# Fitting a nanobody to a polyketide cyclase/dehydrase

The site on this target, a polyketide cyclase/dehydrase from Pseudomonadota, poses a mixed chemical problem. A helical stretch rich in methionine, leucine and phenylalanine lies beside strands where aromatic and charged side chains mingle. A binder has to cover the greasy surface without burying polar groups that then lack a partner.

Target sequence: MEISVTTEIKCPKALVWQAITDIANCKNMISAIIDLTVIEKPETGLVGLKWRETREMFGKEASETMWITEAVEGQYYCTRAENCGAVYLTKMAVTEDNGKTILSMSFSSESMSFIGKVFSALMGLLMKKSLVKMLEKDLQDIKQYLENK

Starting nanobody (VHH, 126 residues): QVQLVESGGGLVQPGGSLRLSCAASGFSFENRPDYVLGWFRQAPGQGLEAVAAILVSDDSTYYADSVKGRFTISRDNSKNTLYLQMNSLRAEDTAVYYCAAGRLTYYGISSEENYWGQGTLVTVSS

In silico complex, binder last:
């Protein structure tokens, strides 16, 4: 399954980049995050930064451990999470358009098992709009945080 | 230890109705608000299709376009049972119907924590 969402932020690209790469501060920006704990910090750069975040989802807390696998300063970073036989990949990217920043997030998942892949793929098709709305909310929270500073 | 057991399948004429039940054991719907419950079907010679889903947390429902307006998914927490009310049945609804449950995560639907029933056959034939 693959989902992509975008938003415009009335803020310089450098400030948006600083905000989305300050992982420890994400719980102050994204309303869905209950807790976030940095597990491992690289000596330099972003690649290898690892954290666990907890969200309230569907009436229950859910936690995921994820880490940055690739980053190009001022352009994008990619994260990976592994949970219950699946791989989850995200890409956070910033571009500049006419003095504003376009923040984009893409998300994909790939199951390691055939049965799990069938269940998640078919249910994902049924539920796609709800999942997109959840991701759009995260981007709107970041937008509001930065525009109201 | 988790079990899902379907019942209620059978032979029905076109335009008829059936109600499928799925009794769950080994977990309680009330204790798993992070679960999605659903019905899948497989017609002879066809692939598996998701038919309907319900979120345990808020009872939000989702339906395949082929069954919207004819099928209703529901659950009863006191009996730990999931239902599929099938109305205005058509020949193309002939399939083995499977009850399933899985865990929702932030990224979507977990591929490891899901459970399936053994299936119940529905035949729509004149």

All structures and effects on binding described here come from computational prediction, not laboratory measurement. Residues are numbered sequentially along each chain, not by an antibody scheme. Each variant is made from, and compared with, the best design so far, called the parent. Substitutions are always in the binder.

## 1. P33M

With P33M in CDR1, binding is expected to stay level with the parent. Proline rests against target G59 and K60, whereas methionine only grazes target F58 and K60. The proline contact therefore seems to contribute little, and the parent is retained.

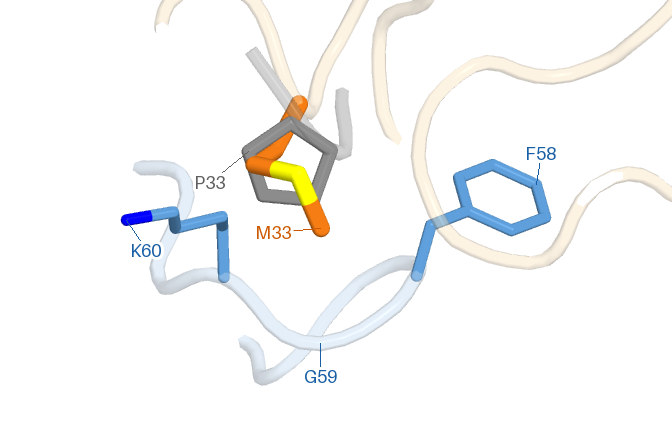
P33M near target F58, G59 and K60, with the old side chain gray, the new one orange and target residues blue. The close-ups each come from a single predicted structure, whose polar contacts are dashed; the description keeps to bonds found in a majority of the models.

## 2. D34N

Predicted binding is unaffected by D34N in CDR1. Both side chains lie against target K60, so the negative charge appears dispensable despite the neighboring lysine. Binder S57 gains a hydrogen bond to the backbone of target F58, while binder P33 and Y107 lose touch with target G59 and E64, respectively. The substitution is not kept.

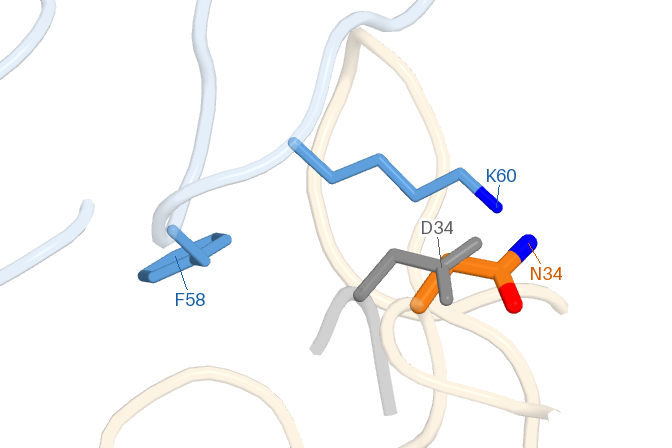
D34N beside target F58 and K60.

## 3. Y62M

Y62M in CDR2 leaves the modelled stability of the complex about unchanged. Tyrosine covers target L126 and M127 and hydrogen-bonds to target S130; methionine instead meets target L122, L125 and L126. Binder Y107 picks up target L131, while binder F40, L55 and N114 give up some packing. New hydrophobic contact may offset the losses, and the parent stands.

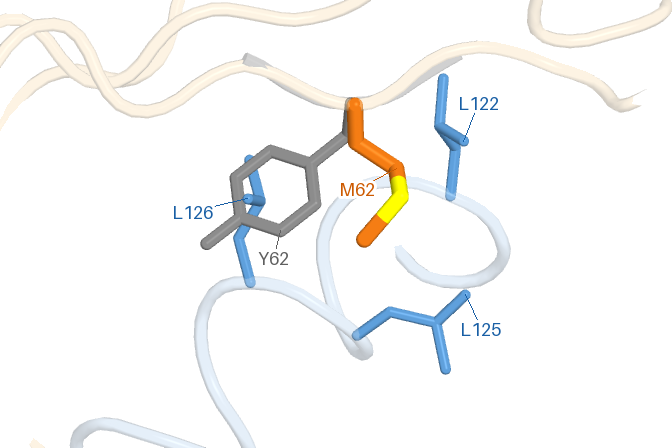
Y62M with target L122, L125 and L126, the old binder laid onto the new pose.

## 4. Y62I, G102I and L104Y

According to the prediction, the variant combining Y62I in CDR2 with G102I and L104Y in CDR3 binds worse than the parent. In the parent, binder Y62 engages target L126, M127 and S130, binder G102 skims target F119, and binder L104 sits against target F58 and M127. The variant cannot be placed reliably on the target, so contacts cannot explain the loss or assign it to one substitution. All three are dropped.

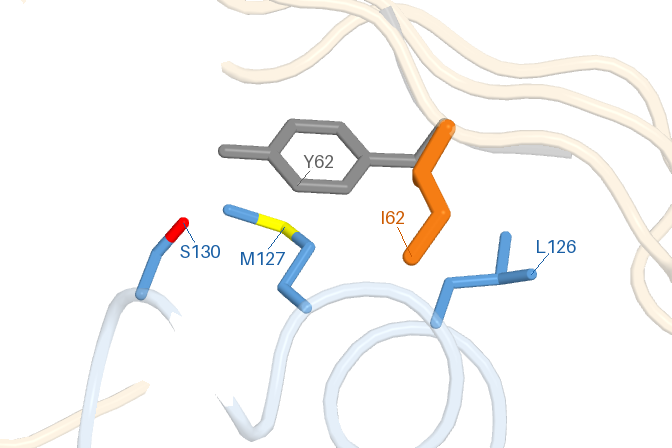
Y62I near target L126, M127 and S130, the variant laid onto the earlier design's pose.

## 5. P33R

Introduced into CDR1, P33R is predicted to be neutral for binding. Arginine trades proline's packing against target G59 and K60 for glancing contact with target F58 and G59. Like methionine, this longer side chain finds no firm partner, and proline stays.

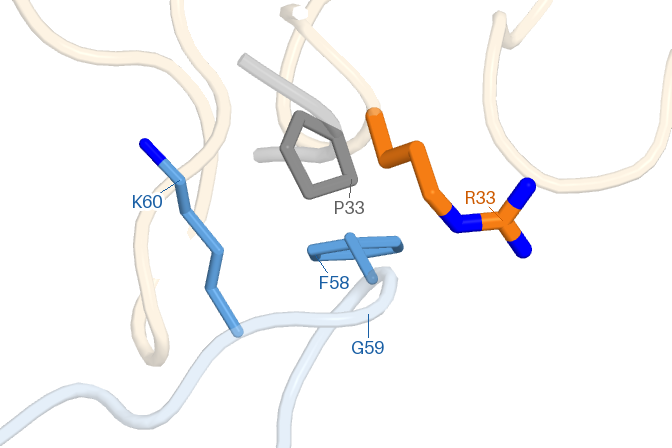
P33R alongside target F58, G59 and K60.

## 6. E112D

Once E112D is made in CDR3, binding is expected to match the parent's. Glutamate and aspartate both rest on target C84, so shortening the side chain by a methylene preserves charge and contact alike. Glutamate is retained.

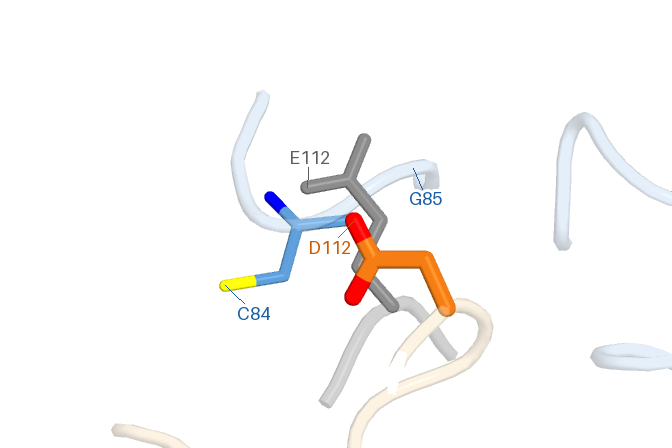
E112D next to target C84 and G85.

## 7. G38I, I109L and E112F

With G38I in CDR1 and I109L and E112F in CDR3, computed binding is essentially unaffected, although the pose shifts. Binder I38 reaches target F119 and L122, where glycine only brushed target M123. Binder residue 109 leaves target F119, S120, M123 and M127 for target M1, Y88 and F107, and binder residue 112 moves from target C84 to target I115, G116 and F119.

Other contacts reshuffle too: the backbone of binder S110 gains a hydrogen bond to target Y88, while binder F40, A53 and L55 lose some packing. The added hydrophobic bulk seems to rearrange the interface for no net benefit, and none of the three is kept.

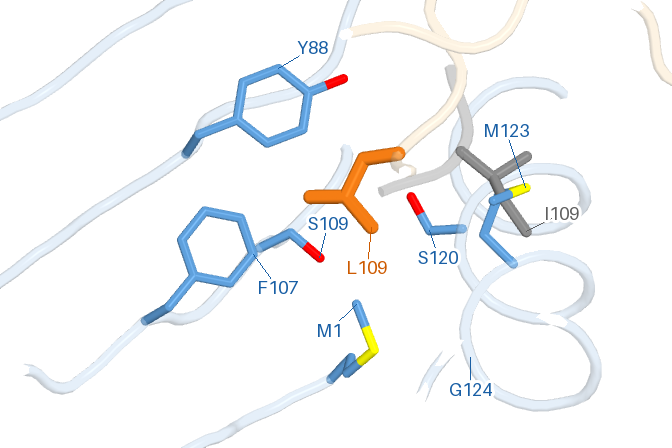
I109L among target M1, Y88, F107, S120 and M123.

## 8. S111G

S111G in CDR3 is predicted to stabilize the complex. The binder's serine hydrogen-bonds to the backbone of target C84 and to the target's own S111, and leans on target G116. Glycine makes only light contact with target A86, Y88, G116 and S120.

The contacts alone do not explain the gain. Glycine may allow a more comfortable loop conformation, or the serine's hydrogen bonds may not repay the cost of taking its hydroxyl out of water. This variant becomes the parent.

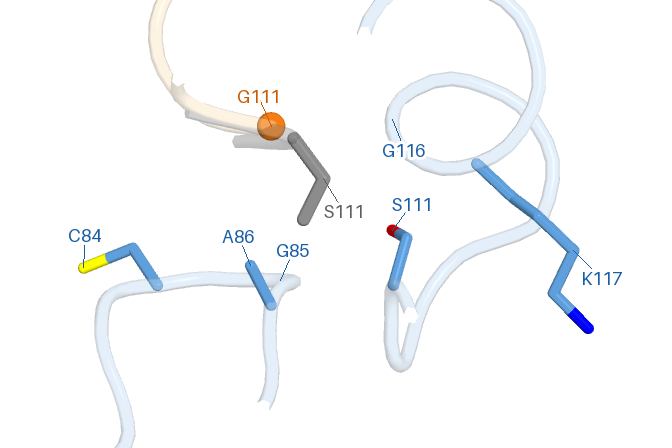
Binder S111G with target C84, G85, A86, S111 and G116.

## 9. R103H

The R103H variant is predicted to bind no differently from the parent. Neither arginine nor histidine at this CDR3 position holds a persistent contact with the target in this background, which fits the result. Arginine stays.

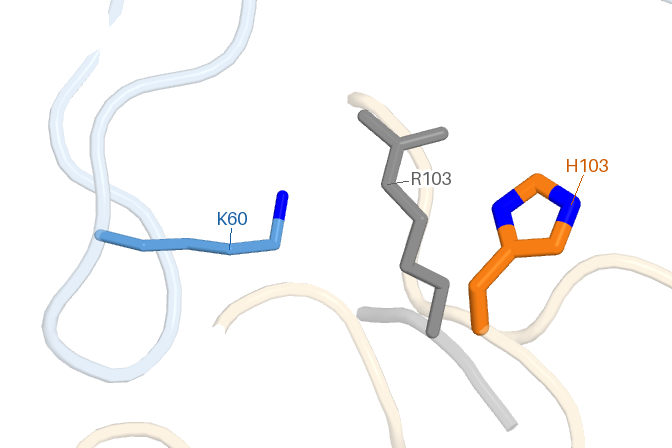
R103H shown with target K60.

## 10. Y106F

In CDR3, Y106F is a predicted improvement for binding. The parent's tyrosine hydrogen-bonds to target E53 and R55 and also touches target E64 and M66. Phenylalanine gives up the hydrogen bonding but keeps those neighbors and adds target M57, A62 and S63. Next door, binder Y107 gains a hydrogen bond to target D138.

A likely reading is that the ring, no longer held by its hydroxyl, settles more fully against the strands. Y106F is carried forward.

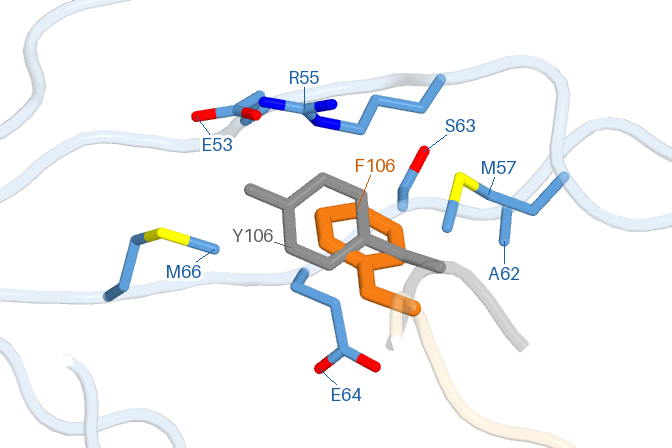
Y106F among target E53, R55, M57, A62, E64 and M66.

## 11. G108T

With G108T in CDR3, binding is expected to fall far below the parent's. Glycine lies just within reach of target F107 and L131, and the threonine variant yields no trustworthy pose to inspect. In this parent's loop, a β-branched side chain may lack room or force an awkward backbone shape. The parent is unchanged.

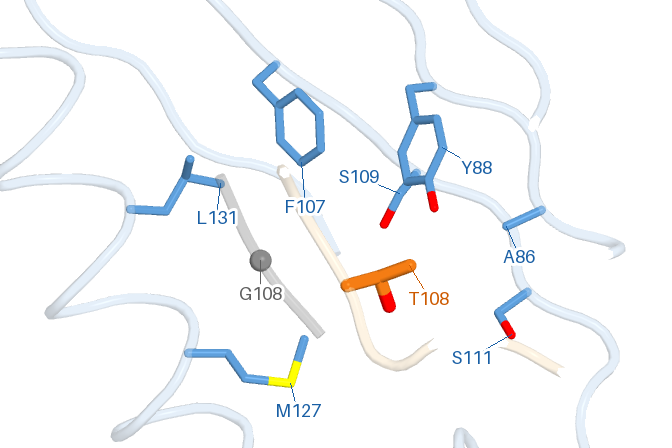
G108T with target Y88, F107, S109 and L131.

## 12. G102P

Modelled binding suffers with G102P in CDR3. Proline presses on target F119, which glycine only skimmed, but the pose shifts. Binder F40 exchanges target M123 for V118, and binder L48 and A50 both lose target L122. Binder R32 also comes close to the like-charged target K60.

Proline's rigid backbone plausibly buys a local contact at the expense of the framework's hold on the helix. Glycine is retained.

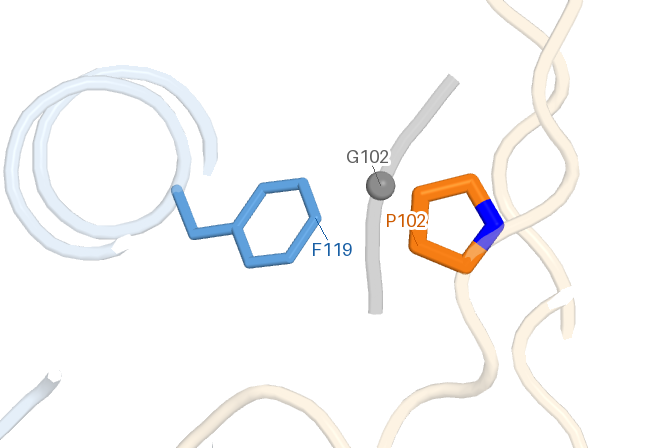
G102P beside target F119.

## 13. N114Y

N114Y in CDR3 is computed to destabilize the complex. Asparagine contacts target F119, and tyrosine extends this to target I115 and G116. However, binder W116 loses target I115, binder S57 loses its hydrogen bond to the backbone of target F58, and binder R32 again approaches target K60.

The larger ring may simply take over surface that the tryptophan already covered, and new contact between binder L104 and target M127 apparently does not compensate. Asparagine stays.

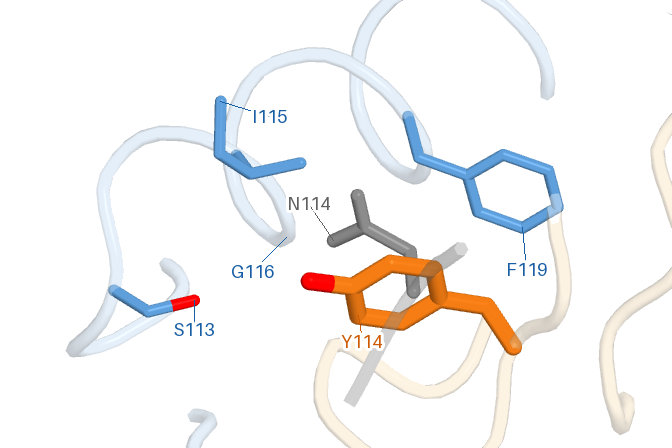
N114Y near target S113, I115, G116 and F119.

## 14. L55I, T105F and G108T

According to the prediction, the variant combining L55I in CDR2 with T105F and G108T in CDR3 binds better than the parent. Binder I55 keeps leucine's contact with target F58 and adds target M127. Binder F105 keeps threonine's contact with target Y88 and adds target E64 and N83. Binder T108 now sits against target M1, F107, S108 and S109. Elsewhere, binder D58, F106 and Y107 gain target F58, F107 and M134, respectively, though F106 lets go of target E53.

G108T alone was a large predicted setback, so its effect depends on its company. One or both partners may reposition the loop so that threonine fits, but no substitution can be credited individually. All three are carried forward.

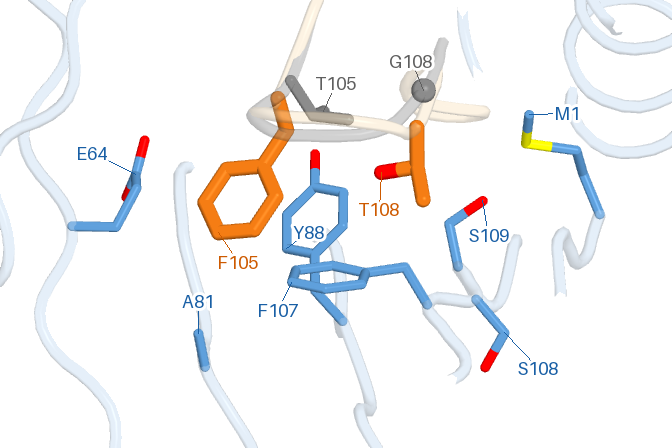
G108T and T105F with target M1, E64, Y88, F107, S108 and S109.

## 15. E112D

Introduced into the new parent, E112D is again predicted to be neutral. Glutamate here rests on target G85 and A86 and hydrogen-bonds to the backbone of target M112. Aspartate lacks that bond and touches target C84 and A86, suggesting that the bond adds little. Glutamate remains.

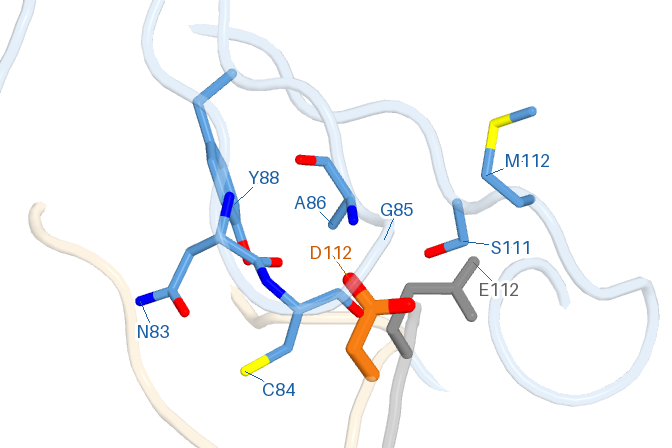
E112D beside target C84, G85, A86 and M112.

## 16. F105W

F105W in CDR3 stabilizes the modelled complex. Phenylalanine touches target E64, N83 and Y88. Tryptophan leaves target N83 but spreads across target M66, A81, T90 and F107 as well, and hydrogen-bonds to target E64. Binder R103 now forms a salt bridge with that same glutamate, while binder Y107 and I109 reach target I3 and M1, respectively.

Indole probably suits this mixed patch because it pairs a broad nonpolar face with an NH donor. The substitution is kept.

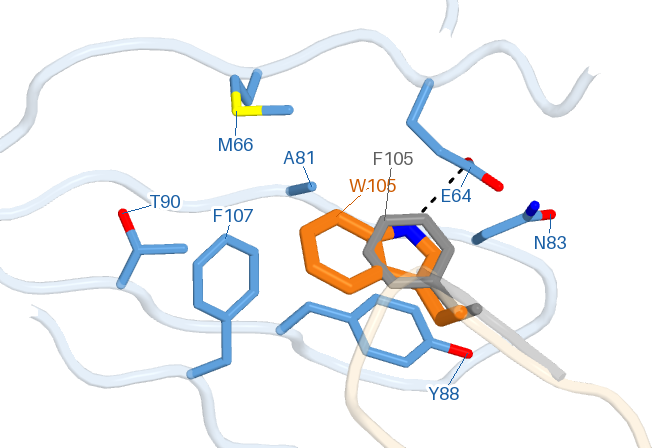
F105W among target E64, M66, A81, Y88, T90 and F107.

## The resulting design and the target's preferences

The best design carries L55I, T105W, Y106F, G108T and S111G. It is predicted to bind far better than the starting nanobody, and its interface is modelled with confidence.

Final sequence: QVQLVESGGGLVQPGGSLRLSCAASGFSFENRPDYVLGWFRQAPGQGLEAVAAIIVSDDSTYYADSVKGRFTISRDNSKNTLYLQMNSLRAEDTAVYYCAAGRLWFYTISGEENYWGQGTLVTVSS

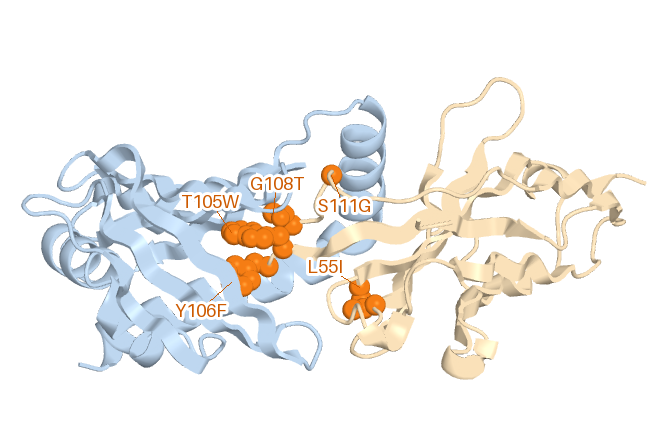
The whole final complex, with the target pale blue, the binder pale orange and side chains that differ from the start as orange spheres.

The predictions favor a hydrophobic cover over the target's helical F119, L122, M123, L126 and M127. The binder supplies it through framework F40, L48, A50 and W116, together with V36, I55, Y62 and I109 in the CDRs. Toward the target's strands, they favor an aromatic run in the binder's CDR3: tryptophan at 105 to pack and bond to target E64, phenylalanine over tyrosine at 106, and the unchanged Y107 bonding to target R55 and D138. Glycine is preferred to serine at binder 111, while binder 33, 34 and 112 tolerate the substitutions tried.

The predictions argue against proline at binder 102 and tyrosine at binder 114, which add local contact while disturbing established packing on the helix. They also argue against threonine at binder 108 on its own, and support introducing it only alongside the substitutions at 55 and 105.